Researcher: The target is an XRE family transcriptional regulator from Bacillota: MKILLKEIRRKKRLTIREVELLTGISRSAVNRIENEMVSPSMDEMEMLAEGLHMGIVDLFDSDVKYANEEND

The starting nanobody, numbered sequentially along its chain, is: QVQLQESGGGLVQAGGSLKLSCTASGLVSELHSMGWFRQIARKKREFVASIVLEIDYINYLDSVKGRFIISRDDAKNTLYLQMNSLKPEDTAVYYCAAKVKPGLLRREGRVDYWGQGTQVTVSS

This is the structural model for those sequences.
Amino acid sequence: MKILLKEIRRKKRLTIREVELLTGISRSAVNRIENEMVSPSMDEMEMLAEGLHMGIVDLFDSDVKYANEEND
Amino acid sequence: QVQLQESGGGLVQAGGSLKLSCTASGLVSELHSMGWFRQIARKKREFVASIVLEIDYINYLDSVKGRFIISRDDAKNTLYLQMNSLKPEDTAVYYCAAKVKPGLLRREGRVDYWGQGTQVTVSS
């Protein structure tokens, strides 16, 4: 799973402090999450989505983001 | 501890304006954000507007955007809501709200302090 927070933050021209103020996630946690040093919890994903006015699905990319439909 | 006191509610005709005030007292330096919610009848309080105090980041409910303007006077610890072009559907009890922890003030369940509310009635 790839977390897209760094690209999103840069596109929105937000500092790490501003992300903290908008999302409630500490600056150190924002830094670790956007540099992929830790995986965010689902609660943190919800906080990011709410604070940045985005859908949770827009915050990450994954090979298994959607289930494959059949033909097995 | 923070106490919030609203004023400025009343009766107004559709198309009219009102300005609400909310004065905060107590440990106001610890507040992250302040804002306004409203309650129509006995339904849940809905978000109206908020400001993140450190950076003046303002959010509005979509249906009031462009009509309502949040502002503040730091010297008086007072938050304002200028309500213009009022419609009958804006009729509600308006509550001042405040939040200590970071994160947007948008959900009733994340509010730390409430005012007592002030009635706004918009007649057609």

Modeller: All structures and outcomes here are computed predictions, not measurements.

Researcher: In the nanobody, D56 and G109 make no steady target contact, while P102 in CDR3 grazes target E20, L21 and G24. Does D56S+P102Y+G109S strengthen or weaken the complex?

Modeller: It is predicted to strengthen it, and this candidate becomes the parent. Y102 hydrogen-bonds to target R17 and lies against E20 and L21, while neither serine engages. Tyrosine's reach and hydroxyl plausibly help, though the edits come together.

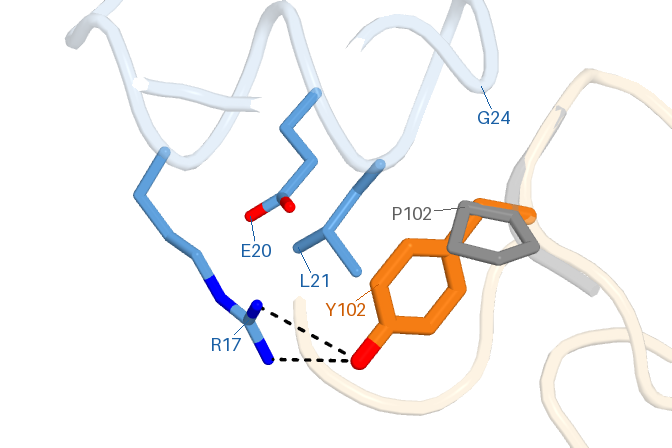
P102Y beside target R17, E20, L21 and G24, with the old side chain gray, the new one orange and target residues blue. These views use one predicted model apiece and draw its polar contacts as dashes; the description keeps to bonds found in a majority of the models.

Researcher: Our H32 in CDR1 rests on target L21 and hydrogen-bonds to its backbone, Y57 in CDR2 contacts L22, and Y102 holds R17. Is H32V+Y57V+Y102L beneficial, detrimental or neutral?

Modeller: Strongly detrimental in the prediction, with no reliable binding pose. Valine and leucine cannot make those side-chain hydrogen bonds, which may matter, but no single edit can be blamed.

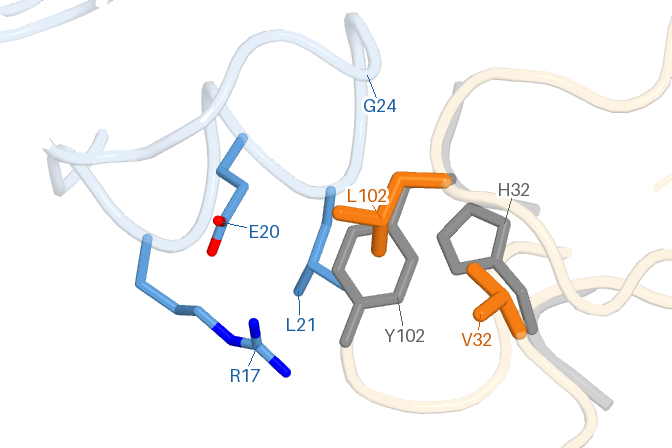
Y102L and H32V with target R17, E20, L21 and G24.

Researcher: Y57T+I58T+Y102P changes the same tyrosines, plus I58, which has no steady contact. Which way does affinity shift?

Modeller: Predicted affinity drops. T57 still meets target L22, and our I55 now does too, but P102 only brushes the surface. Losing the bond to R17 is a likely contributor.

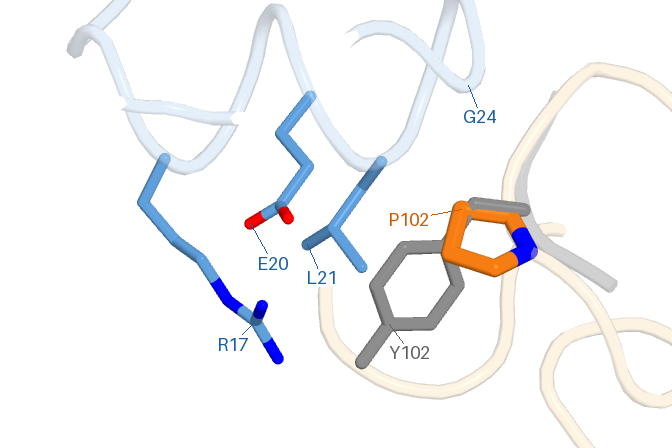
Y102P with target R17, E20, L21 and G24.

Researcher: I55 in CDR2 sits against target E18 and L21. Does I55V make a better binder than the parent?

Modeller: No, they are predicted to be on par, so the parent stays. Valine keeps those contacts, suggesting the extra carbon is dispensable. Our V52, Y57 and R106 gain contacts with target L21, L14 and H53 respectively, without evident benefit.

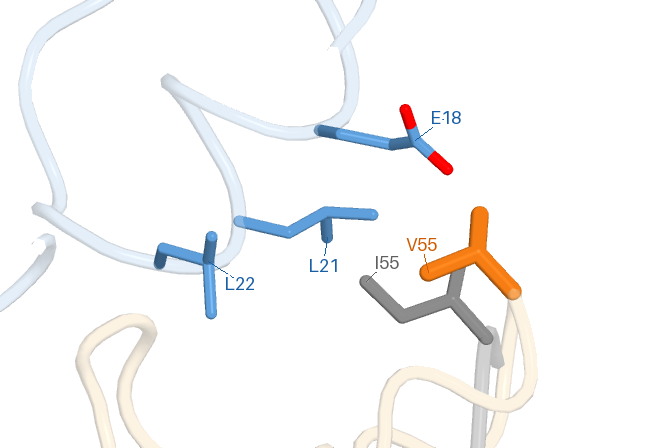
I55V with target E18, L21 and L22.

Researcher: V52 in CDR2 lightly touches target L21 and L22. Does V52T strengthen or weaken the complex?

Modeller: It weakens the modelled complex greatly, leaving no dependable pose. Threonine is about valine's size, so its hydroxyl may be unwelcome beside the leucines or may disturb the loop. Such light contacts hardly explain so large a loss.

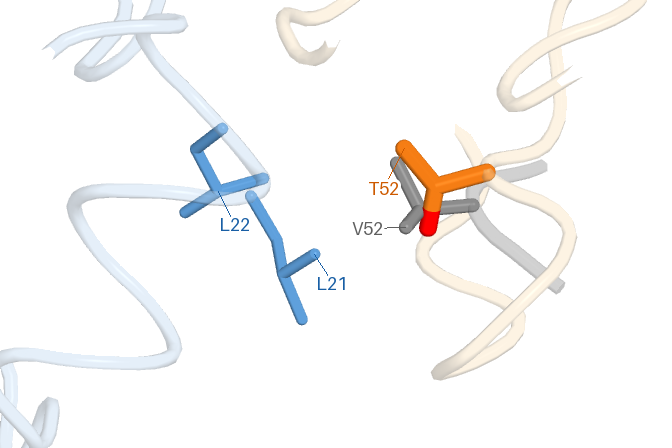
V52T with target L21 and L22.

Researcher: L104 in CDR3 contacts target L22 and G51, and hydrogen-bonds to L22 backbone to backbone. With V52 and I55 both near L21, how would you label V52P+I55W+L104I?

Modeller: Highly detrimental, as computed; the nanobody finds no convincing placement. Proline's rigidity, tryptophan's bulk or isoleucine's branching near the backbone could each spoil the fit.

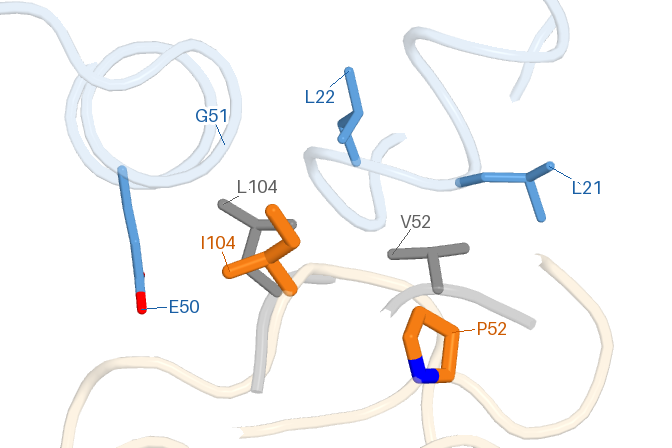
L104I and V52P with target L21, L22, E50 and G51.

Researcher: In CDR3, G103 makes a backbone hydrogen bond with target L21's backbone, and R106 skims E50 and H53. Y57 leans on L22. Where does Y57R+G103R+R106W move affinity?

Modeller: Far downward in the prediction, without a trustworthy pose. Arginine may crowd the close backbone approach at 103, though the other edits could contribute.

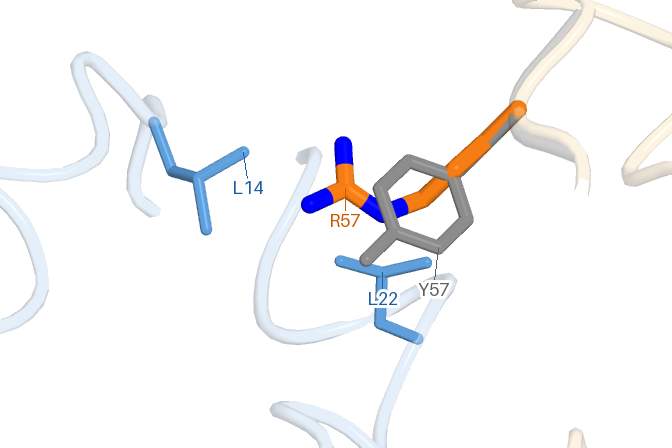
Y57R, laid onto the parent's pose, with target L14 and L22.

Researcher: Does Y57N alone, at that contact with target L22, give a better binder?

Modeller: Yes, it is predicted to bind better and becomes the parent. N57 keeps the L22 contact, our I55 also reaches L22, and our N59 hydrogen-bonds to target H53. A smaller side chain may let CDR2 settle closer.

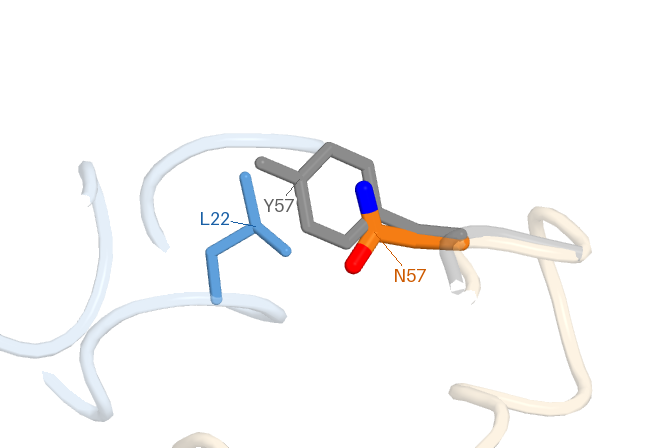
Y57N with target L22.

Researcher: R107 in CDR3 forms a salt bridge with target E50. Does R107H strengthen or weaken the complex?

Modeller: Neither, by prediction, so the parent is unchanged. H107 rests against E50 and hydrogen-bonds to it, apparently making up for the salt bridge.

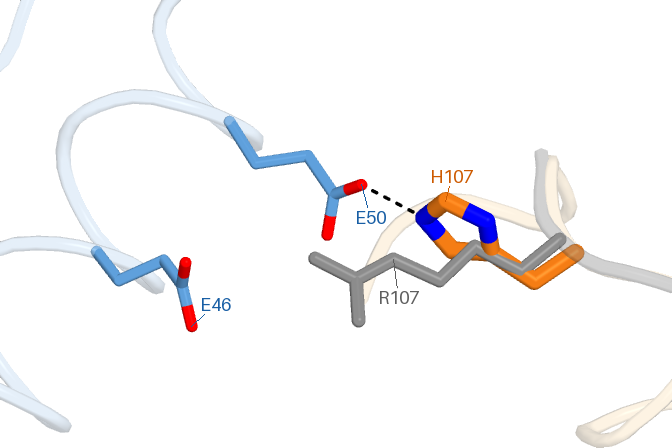
R107H with target E46 and E50.

Researcher: E54 in CDR2 forms a salt bridge with target R17 and touches L21. Y102 also bonds to R17, and G103 to L21's backbone. What label fits E54D+Y102S+G103H?

Modeller: Severely detrimental in the model, which gives no credible pose. Shorter side chains may fall short of R17, and histidine may not fit at 103; these effects cannot be separated here.

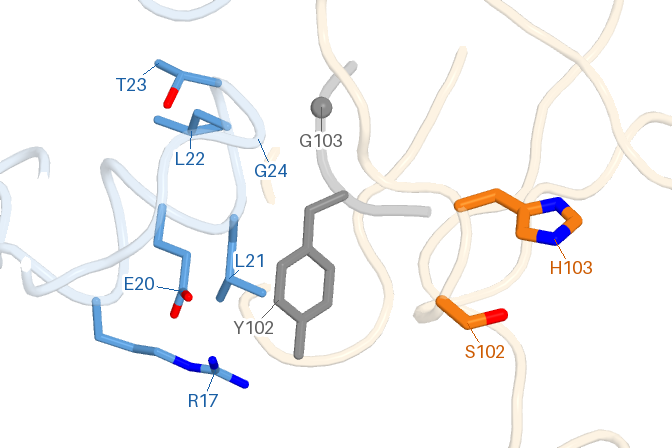
G103H and Y102S, laid onto the parent's pose, with target R17, E20, L21, L22, T23 and G24.

Researcher: How does affinity move with just G103D, at the backbone bond to target L21?

Modeller: It is expected to fall steeply, and no reliable pose emerges. The site probably needs glycine's small size or backbone flexibility, though aspartate's charge could also hurt.

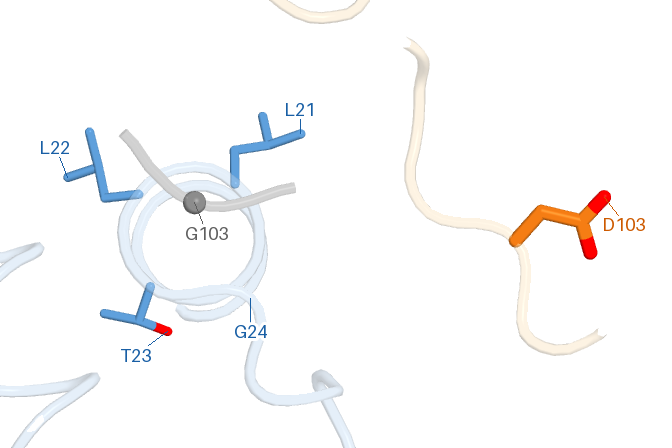
G103D, laid onto the parent's pose, with target L21, L22, T23 and G24.

Researcher: S33 in CDR1 has no steady contact, N57 meets target L22, and R107 pairs with E50. Does S33A+N57H+R107H outdo the parent?

Modeller: Yes, it is the better predicted binder and the new parent. H57 contacts L22, H107 hydrogen-bonds to E50, and A33 stays uninvolved. Our R110 regains a salt bridge to E50 seen in the starting design, while N59 loses target H53. R107H alone is neutral, so the gain probably involves the other edits or the combination.

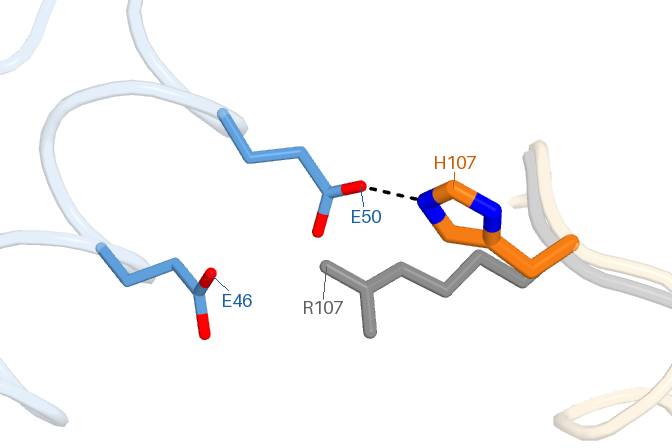
R107H with target E46 and E50.

Researcher: Our E30 in CDR1 and V100 and E108 in CDR3 have no lasting target contact. Does E30S+V100T+E108V strengthen or weaken the complex?

Modeller: The prediction shows neither, and the parent stands. The replacements do not engage the target either, which likely explains it.

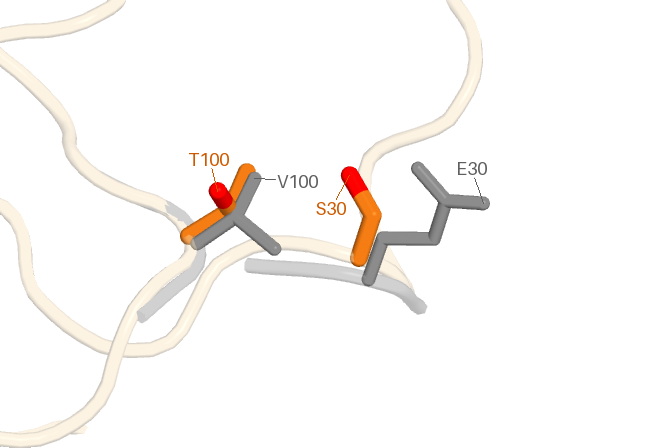
E30S and V100T, with no target residue close enough to draw.

Researcher: E54 pairs with target R17 and lies against L21. Is E54F beneficial, detrimental or neutral?

Modeller: It is predicted to be very detrimental. Phenylalanine keeps the L21 contact but cannot form the salt bridge, and our I55 loses target E18. Nonpolar contact seems a poor substitute for the charge pair.

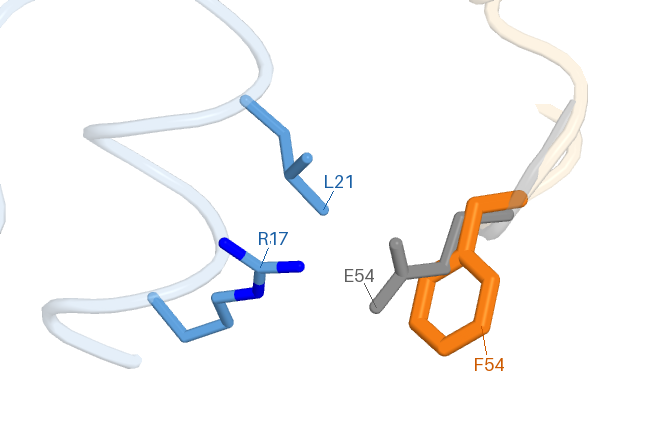
E54F with target R17 and L21.

Researcher: K99 in CDR3 makes no steady target contact. Which way does K99R shift affinity?

Modeller: Downward, as modelled. R99 makes none either, yet our H107 loses its hydrogen bond to target E50. The larger charged group may shift the loop indirectly.

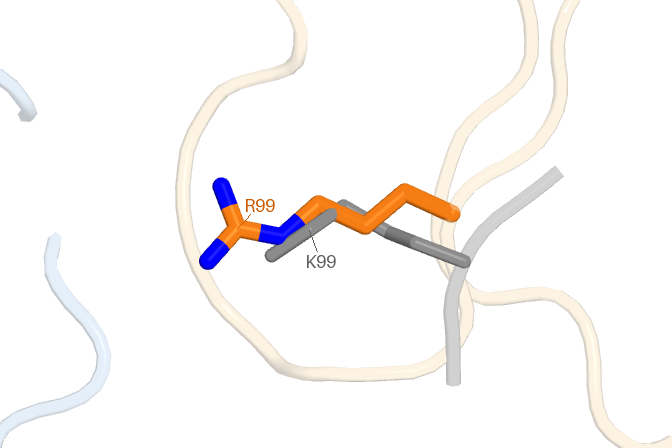
K99R, with no target residue close enough to draw.

Researcher: G103 bonds to target L21 through its backbone. Does G103L make a better binder?

Modeller: No, a much poorer one by prediction, with no dependable pose. Nonpolar leucine fares as badly as charged aspartate, pointing to limited room or a backbone shape that needs glycine.

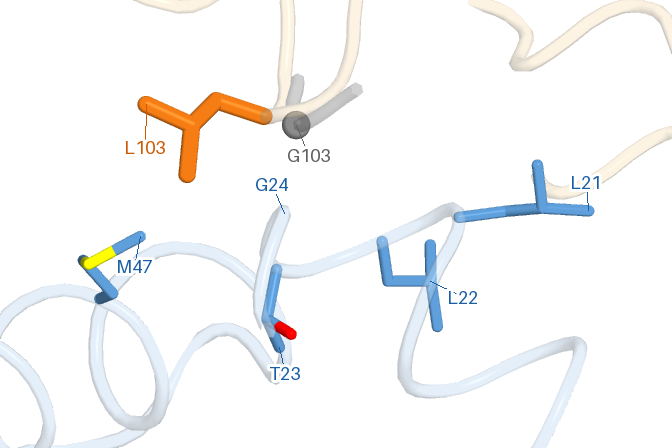
G103L with target L21, L22, T23, G24 and M47.

Researcher: Which design is best overall?

Modeller: The one carrying S33A+D56S+Y57H+P102Y+R107H+G109S. It is predicted to bind far better than the start, with moderate confidence in its interface: QVQLQESGGGLVQAGGSLKLSCTASGLVSELHAMGWFRQIARKKREFVASIVLEISHINYLDSVKGRFIISRDDAKNTLYLQMNSLKPEDTAVYYCAAKVKYGLLRHESRVDYWGQGTQVTVSS

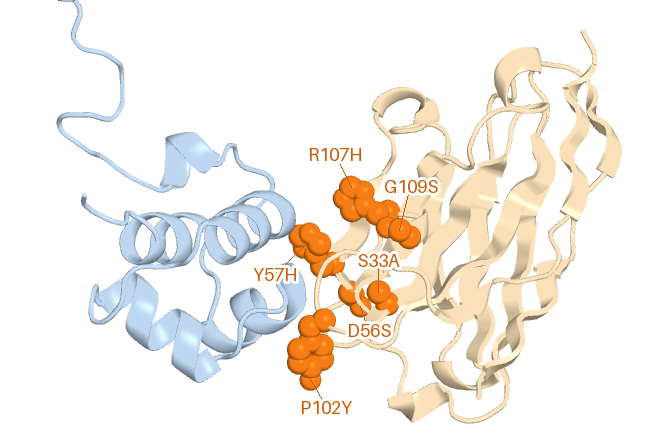
The final complex, with the target pale blue, the nanobody pale orange and side chains that differ from the start as orange spheres.

Researcher: What does this target want from a binder?

Modeller: The predictions favor a close fit around its helical L21 and L22. The nanobody's G103 and L104 bond to their backbone, as H32's side chain does to L21's, while L104 and isoleucine or valine at 55 supply nonpolar cover. Position 57 accepts histidine or asparagine, with asparagine outperforming tyrosine.

On the flanks, they favor glutamate at 54 and tyrosine at 102 facing target R17, and histidine or arginine at 107, alongside R110, facing target E50. They argue against replacing G103, removing the charge at 54, making V52 polar, or swapping K99 for arginine, even though that position makes no steady contact with the target.